Student: The target is a DUF3310 domain-containing protein: MSEYICHCGHPGLGCRCTFPITDEAPPPHNCGGSNCDGLVWPRPKPDMVNHPPHYSAQPGIPFECIEITRNMTFCAGNAVKYLWRSDFKNGRQDIEKAQWYLDDALRHADPIFLRMDLYVEREVERKLDVVAQAQTNPHRQWFFIAIRDRHLEAAIECVRNLLIT

The starting binder is: GIEEEMERFLKENEDKLDKDLKERVERYIKMVKETKFKDEKEREASERVAESFFSALVKEFRRKQ

All structures and binding outcomes here are computed predictions, not measurements.

Would the binder change S52M be preferred for engaging the target?

Tutor: Yes, it is predicted to bind better and becomes the baseline. On binder helix 3, serine touches target A154 and hydrogen-bonds to its backbone. Methionine gives up that bond but lies across target E153, A154 and E157, and the broader packing probably outweighs the loss.

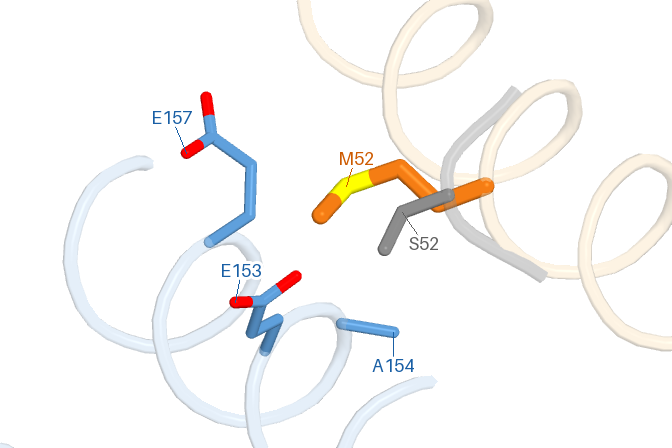
S52M beside target E153, A154 and E157, with the old side chain gray, the new one orange and target residues blue. The close-ups each come from a single predicted structure, whose polar contacts are dashed; the text follows the consensus of the predictions, so the two can differ.

Student: Following T35Y and K36M, how does the binder compare with the baseline?

Tutor: Its modelled binding is worse. In the binder's loop, tyrosine still meets target P138 but lacks threonine's hydrogen bond to target W142. K36 only grazes P138, and methionine makes no lasting contact. This step cannot separate their effects.

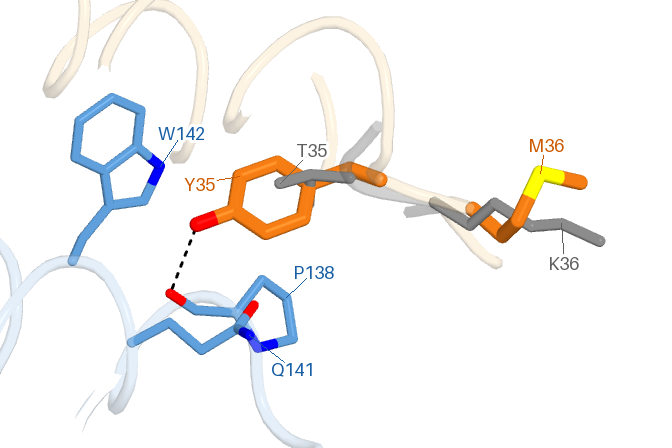
T35Y and K36M near target P138, Q141 and W142.

Student: Is R24I predicted to be the better binder?

Tutor: No, predicted far worse. On helix 2, arginine rests against target D149, while isoleucine has no stable partner. Binder R27 also loses its salt bridge to D149. A long, positive side chain at 24 probably suits this acidic spot.

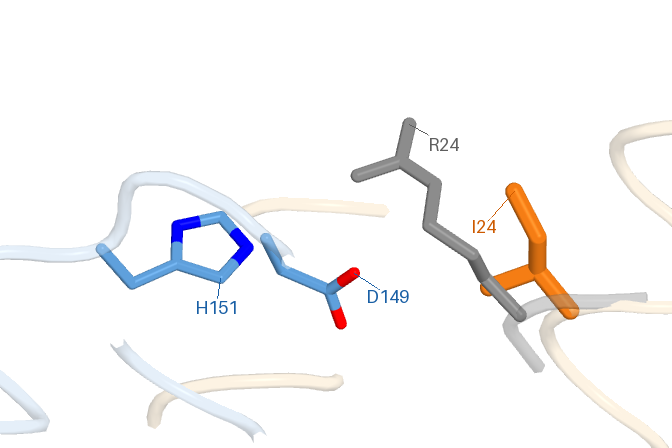
R24I near target D149 and H151.

Student: Do M31F and A56S improve, impair or maintain binding?

Tutor: They likely maintain it, so the baseline stays. On helix 2, phenylalanine keeps methionine's contact with target W142 and trades target I145 for P138 and Q141. Serine at 56 touches target H151, as alanine does.

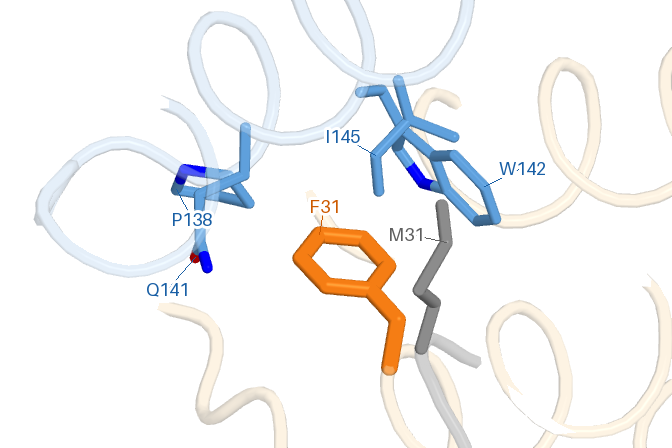
M31F with target P138, Q141, W142 and I145.

Student: Do V49F and A50Y push affinity up or down?

Tutor: Far down, in the prediction. On helix 3, phenylalanine keeps valine's contacts with target W142, E157 and C158 and adds H139. Tyrosine, like alanine, meets W142. Two adjacent rings may crowd this surface, though neither can be blamed alone.

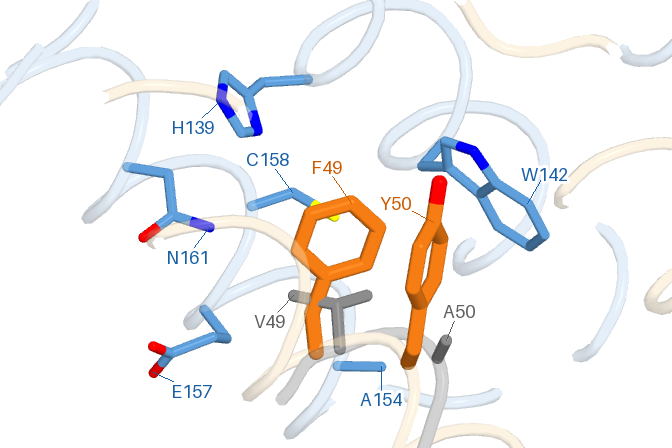
V49F and A50Y around target H139, W142, E157 and C158.

Student: Would M31L with T35V be preferred over the baseline?

Tutor: No, the baseline is expected to bind better. Leucine stays on target W142 but exchanges target I145 for Q141. Valine preserves threonine's packing against target P138, without the hydroxyl that bonds to W142. Binder E42 also loses hold of target H139. Which difference matters is unclear.

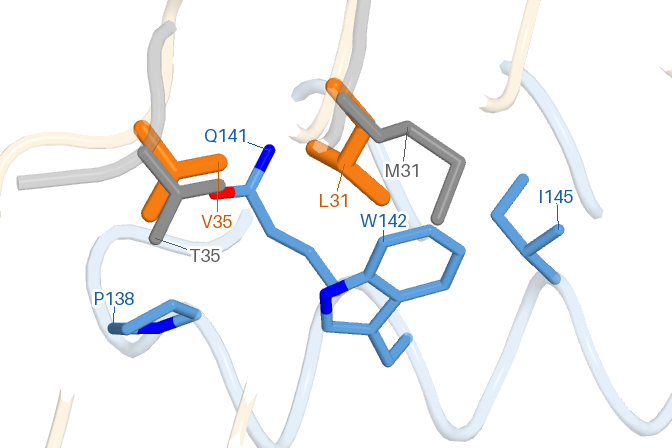
M31L and T35V beside target P138, Q141, W142 and I145.

Student: After V49S, how does binding compare?

Tutor: It is predicted to be far worse. Valine touches target W142, E157 and C158; serine retains only W142, and the binder shifts on the target. Burying a polar hydroxyl here may be costly.

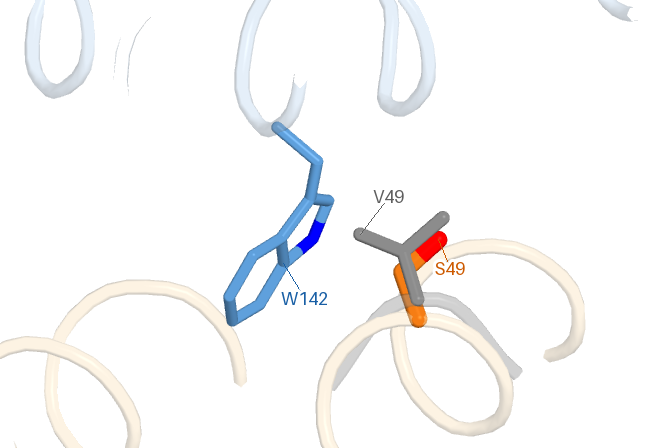
V49S by target W142, with the old binder laid onto the new pose.

Student: Is the variant with R48K and A50I predicted to be better?

Tutor: No, predicted comparable, so neither is kept. On helix 3, lysine preserves arginine's salt bridge to target E157 and remains near the like-charged target R160. Isoleucine meets target W142 as alanine does, suggesting some spare room at 50.

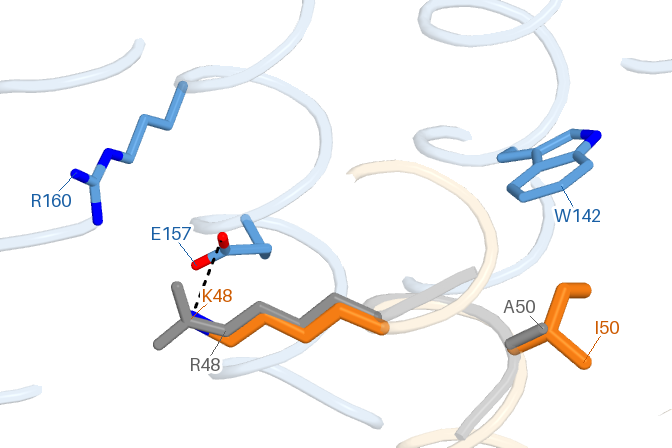
R48K and A50I with target W142, E157 and R160.

Student: What is your estimate for K41I with F53W?

Tutor: They likely impair binding. On helix 3, K41 only brushes target I164, and isoleucine makes no persistent contact. At 53, tryptophan keeps target I145 and H151 but swaps A146 for W142, while binder M52 loses target E153. The larger ring may fit poorly, but the step does not isolate it.

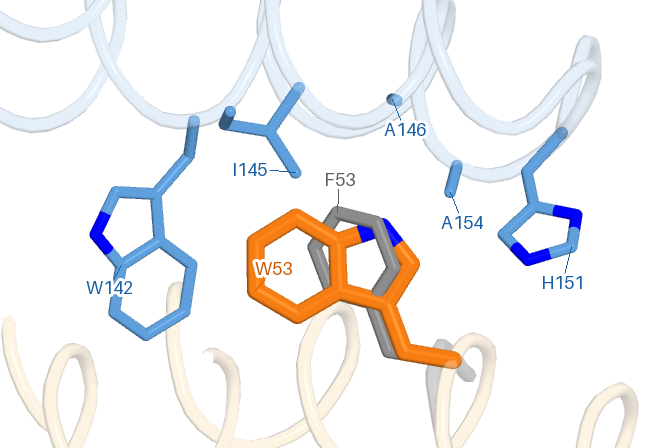
F53W among target W142, I145, A146 and H151.

Student: Which way do V32I and S46F move affinity?

Tutor: Neither way, the predictions suggest, and the baseline stays. Position 32 on helix 2 and position 46 on helix 3 touch target W142 both before and after. Binder V49 loses its W142 contact, so the extra bulk may simply redistribute the packing.

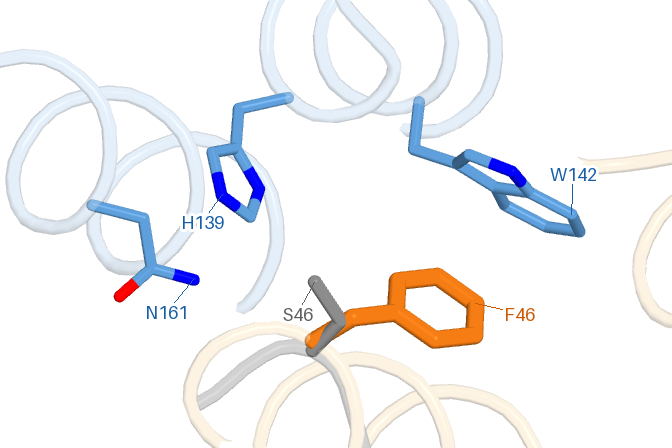
S46F near target H139, W142 and N161.

Student: Would F53I with L57V be preferred?

Tutor: Yes, it is computed to bind better, and both changes join M52 in the baseline. Isoleucine keeps target A146 and H151, gives up I145, and gains W142 and A154. An aliphatic side chain may fit this patch better than a ring. Neither residue at 57 holds a target contact, although an indirect contribution is possible.

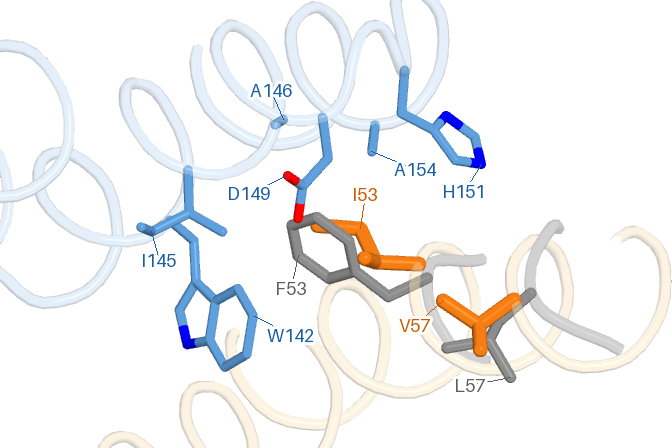
F53I and L57V with target W142, I145, A146, H151 and A154.

Student: Following Y28N and I53Y, how does the binder compare?

Tutor: Its predicted binding is far worse. On helix 2, Y28 lies against target W142, I145 and D149 and hydrogen-bonds to D149; the shorter asparagine reaches only W142. Tyrosine at 53 makes its own bond to D149 and touches target I145 and H151, but loses W142, A146 and A154. That bond apparently cannot make up for the lost packing.

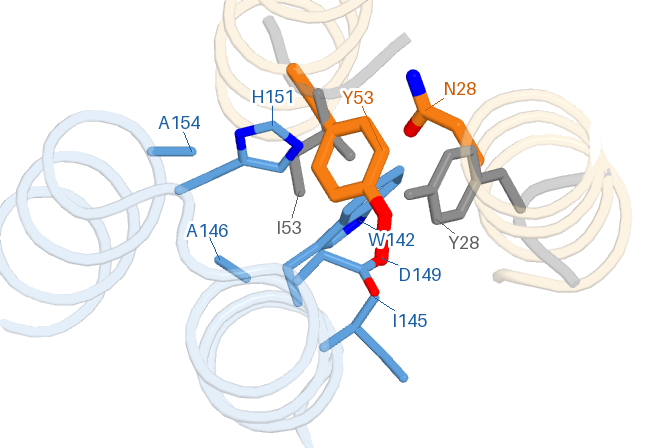
Y28N and I53Y around target W142, I145, D149 and H151.

Student: Is E44K predicted to bind better?

Tutor: No, predicted comparable, and it is not kept. Neither side chain at this helix 3 position steadily engages the target, which probably explains why reversing the charge matters little.

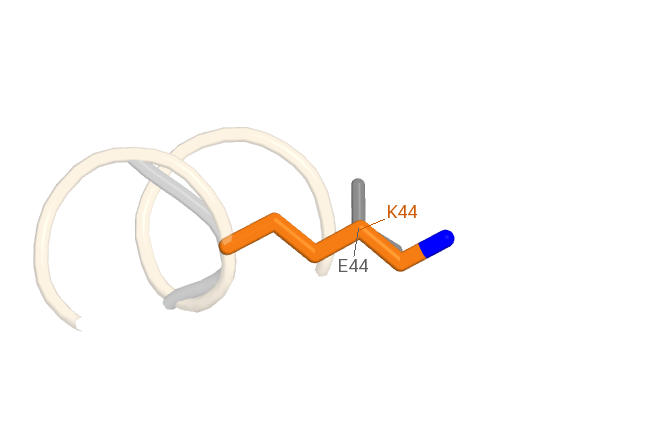
E44K, with no target residue close enough to draw.

Student: Would V32L with I53L improve, impair or maintain binding?

Tutor: The pair likely improves it and enters the baseline. V32 barely reaches target W142 in the preceding baseline, whereas the longer leucine settles against it. L53 meets the same target residues as isoleucine: W142, A146, H151 and A154. Closer packing or leucine's greater preference for helices may help, but neither change gets sole credit.

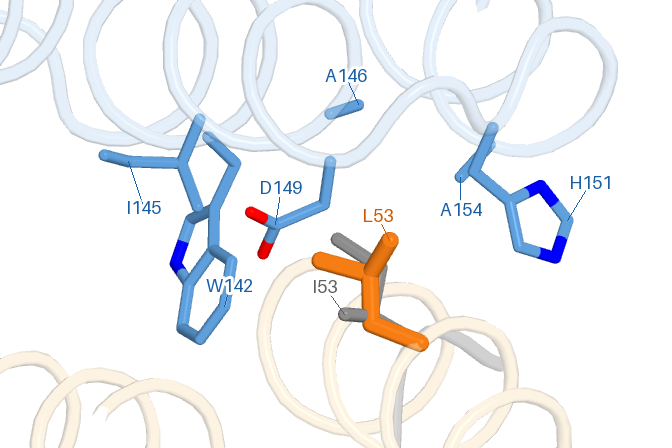
I53L among target W142, A146, H151 and A154.

Student: In your view, do M31L and V49A raise or lower affinity?

Tutor: Neither, by the prediction, so the baseline stands. Leucine keeps target Q141 and W142 but loses I145. Alanine keeps target W142 but loses E157 and C158. Serine at 49 loses those too, which hints that its polarity matters more than its size, though the surrounding sequence differs.

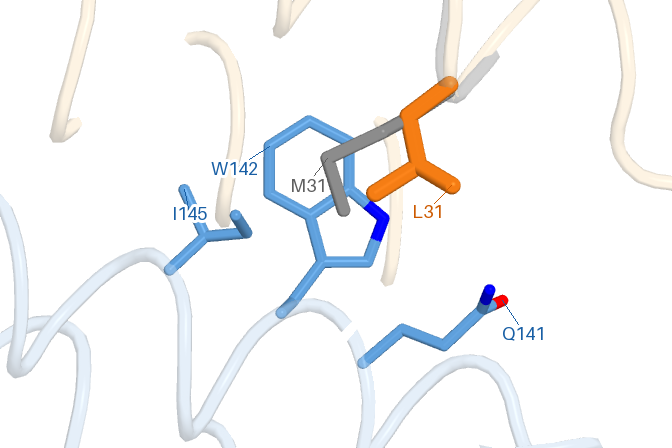
M31L beside target Q141, W142 and I145.

Student: Would M31I be preferred over the baseline?

Tutor: No, neither is predicted to bind better, so methionine stays. Isoleucine covers the same target residues, Q141, W142 and I145, and seems an adequate hydrophobic substitute. Binder R27 loses its salt bridge to target D149 without evident cost.

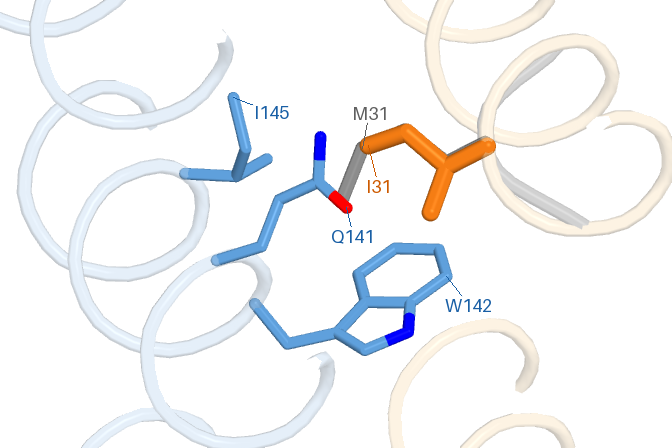
M31I beside target Q141, W142 and I145.

Student: Which design ranks best overall?

Tutor: The one carrying V32L, S52M, F53L and L57V, predicted to bind far better than the start, with a confidently modelled interface: GIEEEMERFLKENEDKLDKDLKERVERYIKMLKETKFKDEKEREASERVAEMLFSAVVKEFRRKQ

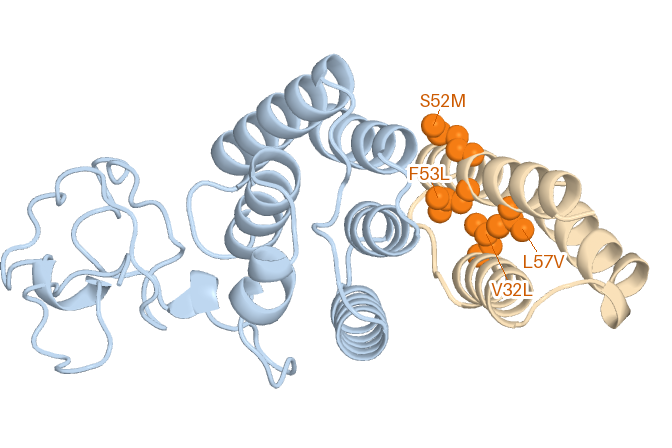
The final complex, with the target pale blue, the binder pale orange and side chains that differ from the start as orange spheres.

Student: What does this target want from a binder?

Tutor: The predictions favor hydrophobic packing from helices 2 and 3 around target W142 and toward A154. On the binder, that means leucines at 32 and 53, methionine at 52, a small nonpolar residue at 49, and a hydrophobic one at 31, where shape matters less. Beside target D149, they favor binder R24 for its charge and Y28 for packing and a hydrogen bond.

They disfavor isoleucine at 24 and serine at 49. With less certainty, because those changes come in pairs, they also argue against rings at both 49 and 50, tryptophan or tyrosine at 53, shortening Y28, and replacing the loop's T35.